# A minibinder against tail assembly chaperone gp38

The target is the tail assembly chaperone gp38 from Enterobacterales.

Target sequence: MKSITVDSTGNITGMYLSEDDISPVAGIIAVGLSDDDWKSVGPGYTYVNGSLIPPAAKTPEEVLAEQNAGKVAVNTAKKTELIAAATDRISVLQDAVDLEMATEDEAAALPLWKKYRVLLSRVDVQSPAPIVWPDKPSA

Starting binder sequence: SRRYTIEEILAGNYPDDPILKIKADEFIREYREIKKRFGKDYEITAELEFDEKTGKAVELFDLRRKKR

Co-folded model of the target and the binder:
Amino acid sequence: MKSITVDSTGNITGMYLSEDDISPVAGIIAVGLSDDDWKSVGPGYTYVNGSLIPPAAKTPEEVLAEQNAGKVAVNTAKKTELIAAATDRISVLQDAVDLEMATEDEAAALPLWKKYRVLLSRVDVQSPAPIVWPDKPSA
Amino acid sequence: SRRYTIEEILAGNYPDDPILKIKADEFIREYREIKKRFGKDYEITAELEFDEKTGKAVELFDLRRKKR
């Protein structure tokens, strides 16, 4: 016998499996299940009016929205990180130029990093299309 | 009859009885399935009750929702 126990509101409190027909514990609702129901029952299922009620199924739209929110969160974090790194690099390069300490390579790198940061700022992390990240300057 | 916790069964801490071994293996499989389905949000207490005279078993799973 495959059974669930439920509370007074129909929430699942336990499961038991017996080869004998065992009486339920007093004050606890025990409900026999088919083999198929036993295999499928899980969190969010309730027992209401003689029926095992599954949790509300997510629509394809809800699944897609969750996936897109996850992608937006990852891309937002990457954009923020890349802009912060570029800002730190620009600050050092600008200081070197301002103090007349810049090498030829440092002076040439400064406008490339500024361009890179501008291109990063324009990345649309909400876009449904795959993100094309600007190339980081080599210096 | 005698009761064994899932911890005792997983440790192999039960008599060497071929029928009990079969029931223990079945109990482990069922426990793993229930843990897969409920383990994220529930504390699971599991026991196997085995009757040596009949070779019959009862598997009991208590599902207590975890605090958030």

All structures and all shifts in binding described here are computed predictions, and none has been checked by experiment.

## The third strand and second helix

The first trial, A57S in the binder's third strand, scores level with the starting design, which remains the reference, the best design so far. Alanine and serine both hydrogen-bond to target Glu19 through the backbone, so the added hydroxyl seems to contribute little.

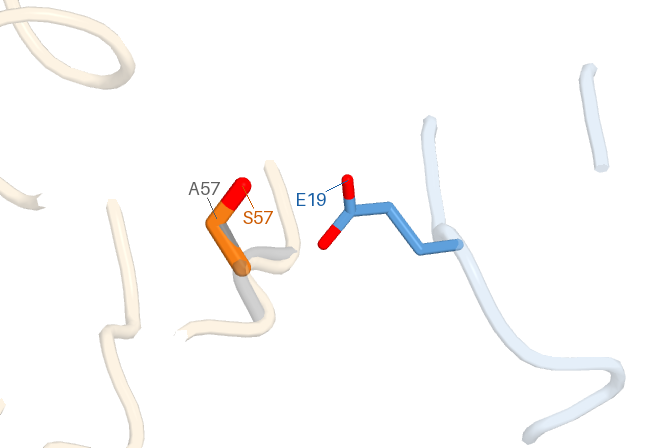
A57S beside target Glu19, with the old binder laid onto the new pose, the old side chain gray, the new one orange and target residues blue. In every panel, a dashed line is a polar contact in that particular model; the text goes by what most predictions agree on, which may be fewer bonds.

I34Y, in the second helix, scores far below the reference. Binder Ile34 rests against target Met15, whereas the tyrosine variant cannot be placed reliably on the target. A long aromatic side chain with a polar tip probably does not fit the space that isoleucine fills.

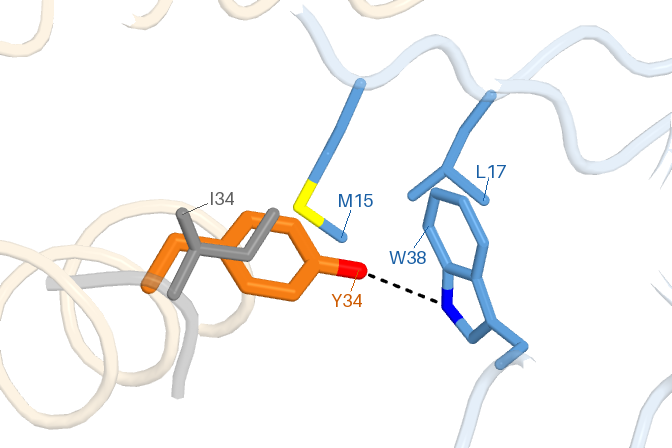
I34Y with target Met15, Leu17 and Trp38.

One helical turn earlier, E30M makes no appreciable difference and is not kept. The glutamate lies against target Trp38 and hydrogen-bonds to it. Methionine meets target Leu17 instead, and binder Phe38 loses contact with target Val41. The new hydrophobic contact may roughly repay those losses.

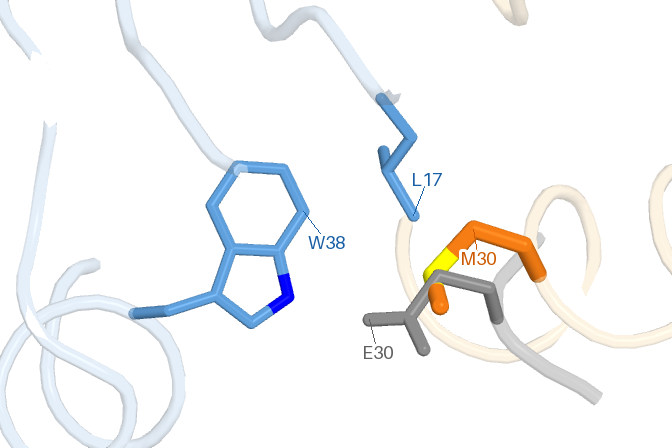
E30M with target Leu17 and Trp38.

Back on the third strand, V58L scores about the same as the reference, so valine stays. Both side chains touch target Ser18, and leucine also reaches target Pro24, an extra contact that seems to be worth little.

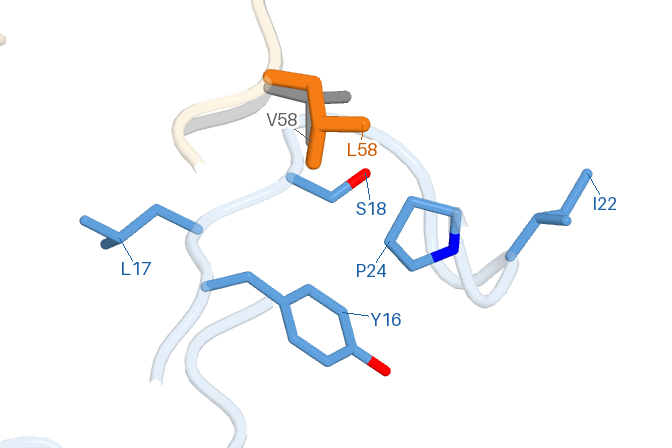
V58L among target Tyr16, Leu17, Ser18, Ile22 and Pro24.

## Along the paired strands

With F61D, the design is less likely to bind, by the model. Binder Phe61 pairs its backbone with that of target Met15, joining the third strand to a target strand, and also packs against that methionine. Aspartate finds no stable partner. The pose shifts, breaking the salt bridge from binder Lys56 to target Asp20 and the bond from binder Ala57 to target Glu19. New contacts, including a salt bridge from binder Glu30 to target Lys2, apparently cannot offset a charge at this hydrophobic spot.

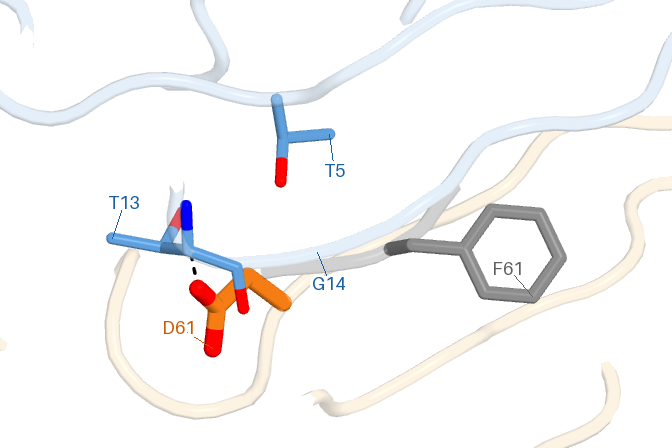
F61D with target Thr5, Thr13 and Gly14, the old binder laid onto the new pose.

Two residues along, L63F ties with the reference and is set aside. Leucine makes a backbone hydrogen bond to target Thr13 and covers the target from Thr13 to Met15. Phenylalanine does the same and extends to target Ile12, suggesting room for a larger hydrophobic group but no need for one.

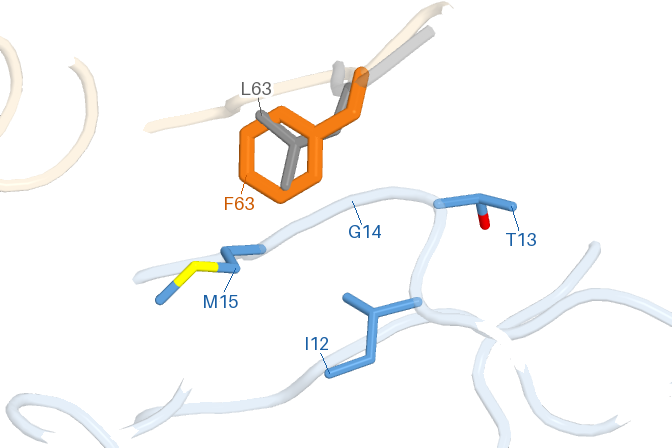
L63F against target Ile12, Thr13, Gly14 and Met15.

The next replacement, F61I, scores below the reference. Isoleucine retains both the backbone pairing and the packing with target Met15. Binder Glu30 stops packing against target Trp38, but E30M lost that contact without penalty, so the contacts do not really explain the result. Perhaps a flat ring fits the methionine better than a branched chain does.

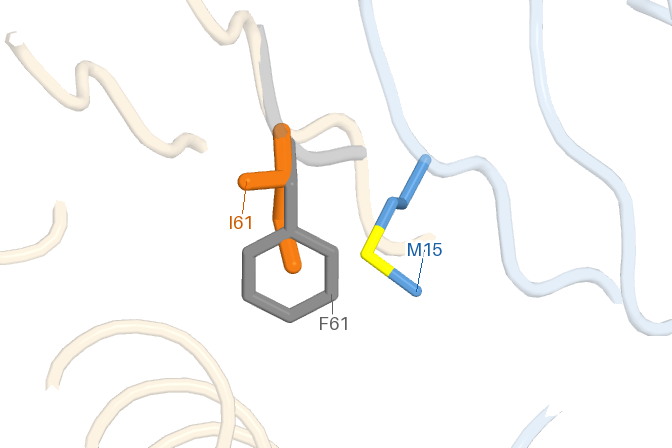
F61I beside target Met15.

L60A, on the same strand, scores above the reference and is carried forward. Leucine only grazes target Met15 and Tyr16, while alanine sits against Tyr16. Packing is lost between binder Glu30 and target Trp38, and between binder Val58 and target Ser18. Where two strands run side by side, a methyl group may settle against the tyrosine more easily than a bulky chain can.

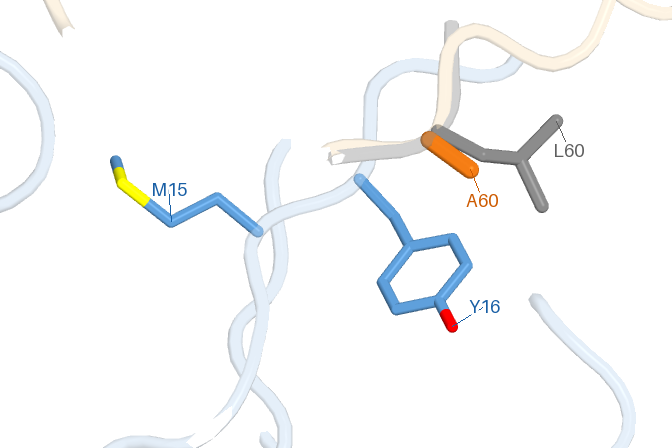
L60A with target Met15 and Tyr16.

On this Ala60 background, E59R makes binding less likely, by the model. Either residue pairs with the backbone of target Leu17 and packs against it. The changes lie in the helix: binder Glu30 loses its hydrogen bond to target Trp38, binder Arg37 lets go of target Lys39, and binder Glu26 comes close to the similarly charged target Glu19. Reversing the charge may therefore disturb how the helix sits.

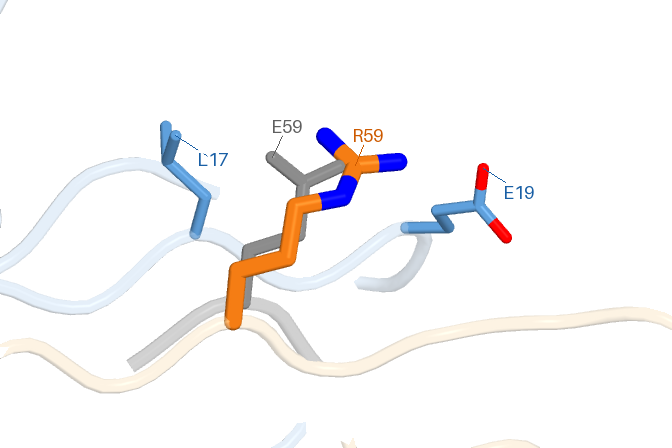
E59R with target Leu17 and Glu19.

The L63S trial scores below the reference. Serine holds no consistent contact, giving up both leucine's packing and its backbone bond to target Thr13. Binder Ile34 also leaves target Met15, and binder Phe38 leaves target Val41, although the strand gains some packing further along. A hydrophobic side chain probably helps hold this end of the pairing in place.

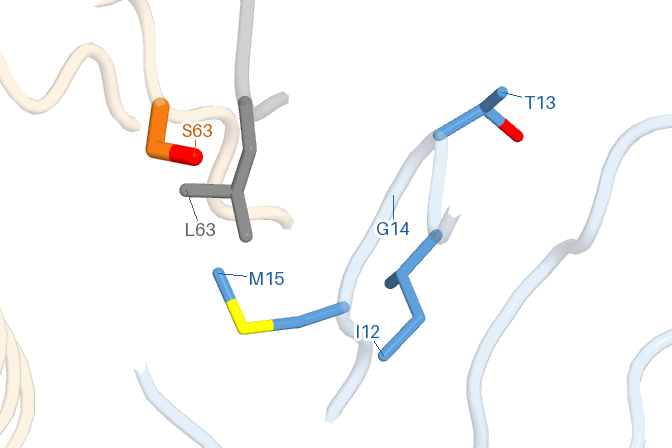
L63S with target Ile12, Thr13, Gly14 and Met15.

At the same position, L63E also scores below the reference. Glutamate merely brushes target Ile12 and Met15 and lacks the backbone bond to target Thr13. Since phenylalanine is tolerated and serine is not, the requirement looks like nonpolar surface more than length. Leucine stays.

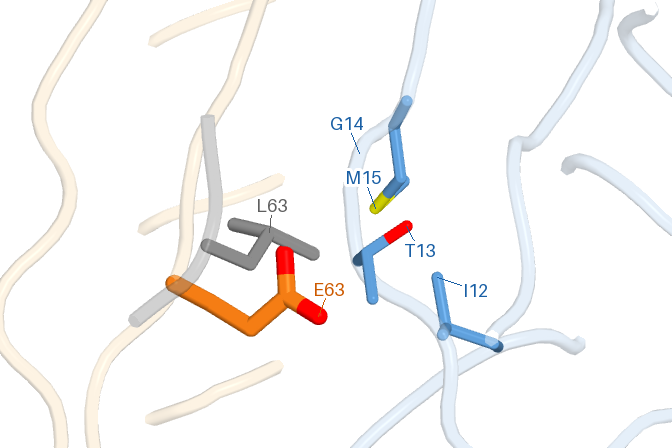
L63E near target Ile12, Thr13, Gly14 and Met15.

## The rim of the interface

K23R, in the second helix, leaves the predicted likelihood of binding about where it was and is not adopted. Both residues form a salt bridge with target Glu19. A few packing contacts change elsewhere, but either positive side chain appears to serve.

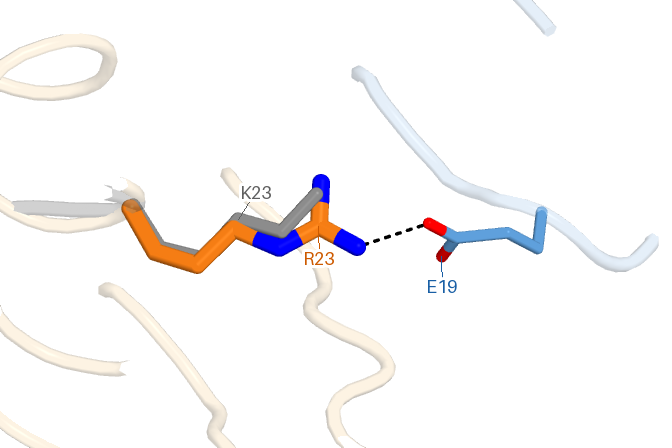
K23R and target Glu19, with the old binder laid onto the new pose.

With D62L in the third strand, the design is more likely to bind, by the model, and becomes the reference, now carrying Ala60 and Leu62. Aspartate scarcely reaches target Thr13, and leucine only skims target Thr13, Gly14 and Tyr16. Elsewhere, binder Glu26 gains packing against target Leu17. These light contacts explain little. Leucine may help because it favors a strand conformation more than aspartate does and is cheaper to shield from water.

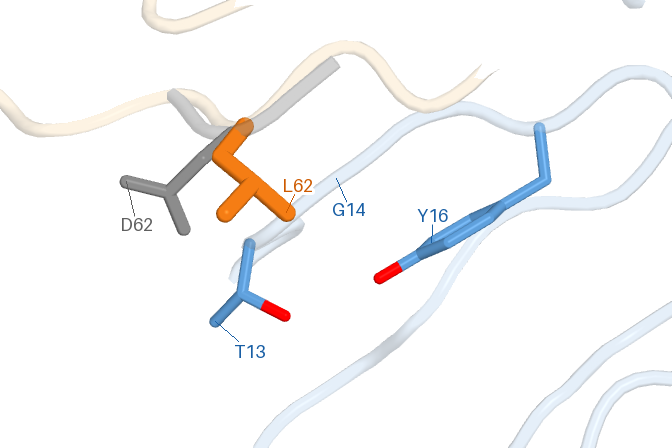
D62L with target Thr13, Gly14 and Tyr16.

R37K scores on a par with this reference, and arginine is retained. From the second helix, arginine hydrogen-bonds to the backbone of target Trp38 and Val41, while lysine bonds to that of target Lys39 and Val41. Binder Phe38 slips off target Val41 at no evident cost. Both side chains plausibly satisfy the carbonyls exposed at the end of the target's short helix.

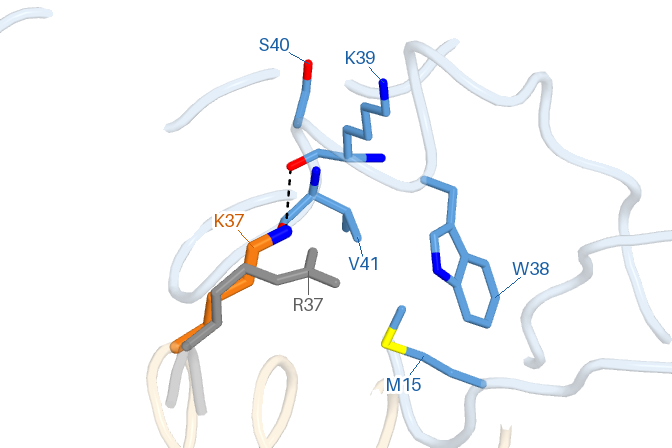
R37K among target Met15, Trp38, Lys39, Ser40 and Val41.

## Facing target Met15 to Asp20

F61P scores far below the reference. Phenylalanine supplies backbone pairing and packing with target Met15, but with proline no dependable complex emerges. Proline has no amide hydrogen to donate and distorts strands, so it probably undermines the pairing as well as removing the aromatic ring.

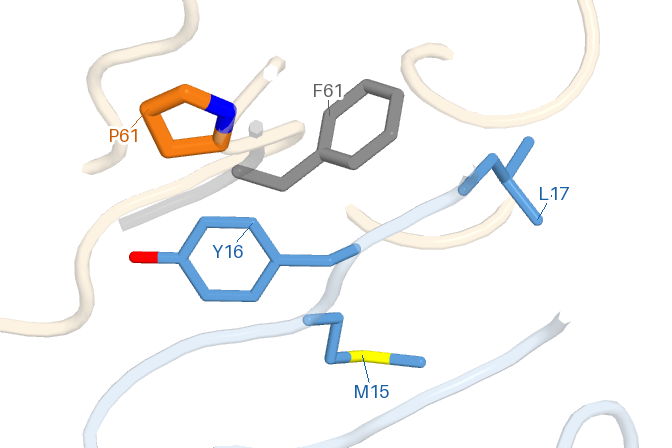
F61P laid onto the earlier design's pose, with target Met15, Tyr16 and Leu17.

The V58Y replacement makes the design far less likely to bind, by the model. Valine now has only glancing contact with target Tyr16, Leu17 and Ser18. Tyrosine presses against target Ser18 and Asp20 and hydrogen-bonds to the latter. Other contacts appear too, although binder Glu26 leaves target Leu17. The contacts do not account for so large a drop. As leucine was tolerated earlier, the rigid ring may be awkward to accommodate or may strip water from the aspartate.

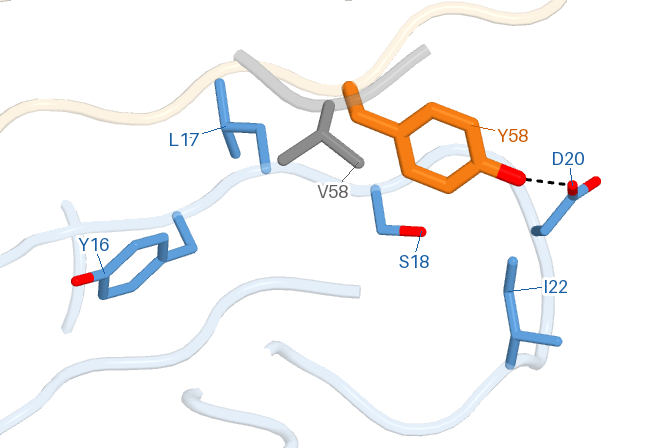
V58Y among target Tyr16, Leu17, Ser18, Asp20 and Ile22.

Next door, A57H scores much like the reference, which keeps its alanine. Histidine preserves the backbone bond to target Glu19 and adds a side-chain hydrogen bond and packing with it. With alanine, serine and histidine all comparable, the backbone seems to do the work here.

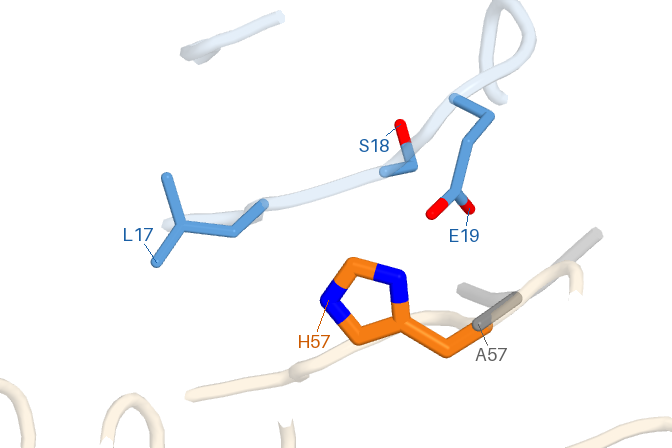
A57H with target Leu17, Ser18 and Glu19.

## The patch between target Met15 and Pro43

In the second helix, F38D scores far below the reference. The phenylalanine spans target Met15, Val41, Gly42 and Pro43, and the aspartate variant has no trustworthy placement. A short, charged side chain presumably cannot cover this nonpolar patch and is costly to bury there.

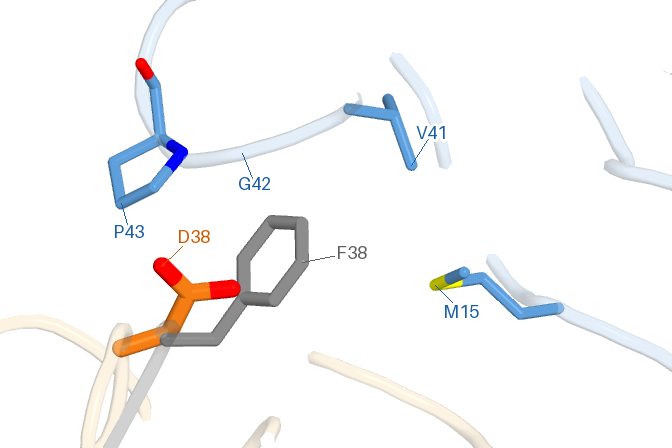
F38D laid onto the earlier design's pose, with target Met15, Val41, Gly42 and Pro43.

The opposite charge, F38K, leaves the design less likely to bind, by the model, and is not kept. The binder adopts a different pose, with lysine against target Pro24 instead of the patch that phenylalanine covers. Neither charge preserves the original arrangement, which suggests that the ring anchors it.

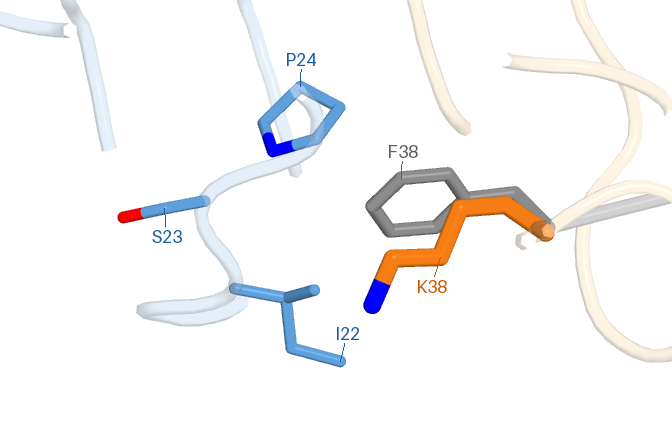
F38K with target Ile22, Ser23 and Pro24, the old binder laid onto the new pose.

## The whole interface

The best design of the series carries L60A and D62L. It scores far above the starting design, and its interface is predicted with confidence.

Final binder sequence: SRRYTIEEILAGNYPDDPILKIKADEFIREYREIKKRFGKDYEITAELEFDEKTGKAVEAFLLRRKKR

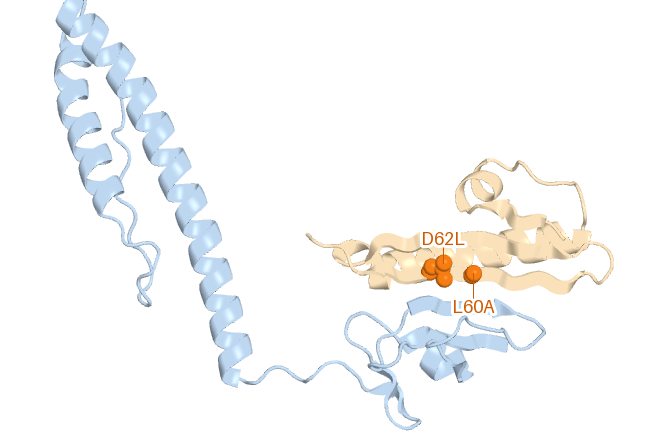
The final complex, with the target pale blue, the binder pale orange and the side chains changed by L60A and D62L as orange spheres.

The predictions favor a binder that pairs a strand with the target and lays a helix alongside. Binder residues 59, 61 and 63 bond to the backbone of target Leu17, Met15 and Thr13, respectively. Around target Met15, the preferred binder side chains are isoleucine at 34, phenylalanine at 38 and 61, and leucine or phenylalanine at 63. Between the pairing residues, alanine is favored over leucine at 60, and leucine over aspartate at 62.

The rim is more permissive. Lysine or arginine serves at binder positions 23 and 37, facing target Glu19 and the end of the target's short helix. Binder position 30 accepts glutamate or methionine, and 57 accepts alanine, serine or histidine.

On the binder, the predictions argue against charge at 38, serine or glutamate at 63, arginine at 59, and aspartate, isoleucine or especially proline at 61. Tyrosine is strongly disfavored at 34 and also at 58, where valine or leucine is preferred despite the contacts that tyrosine adds.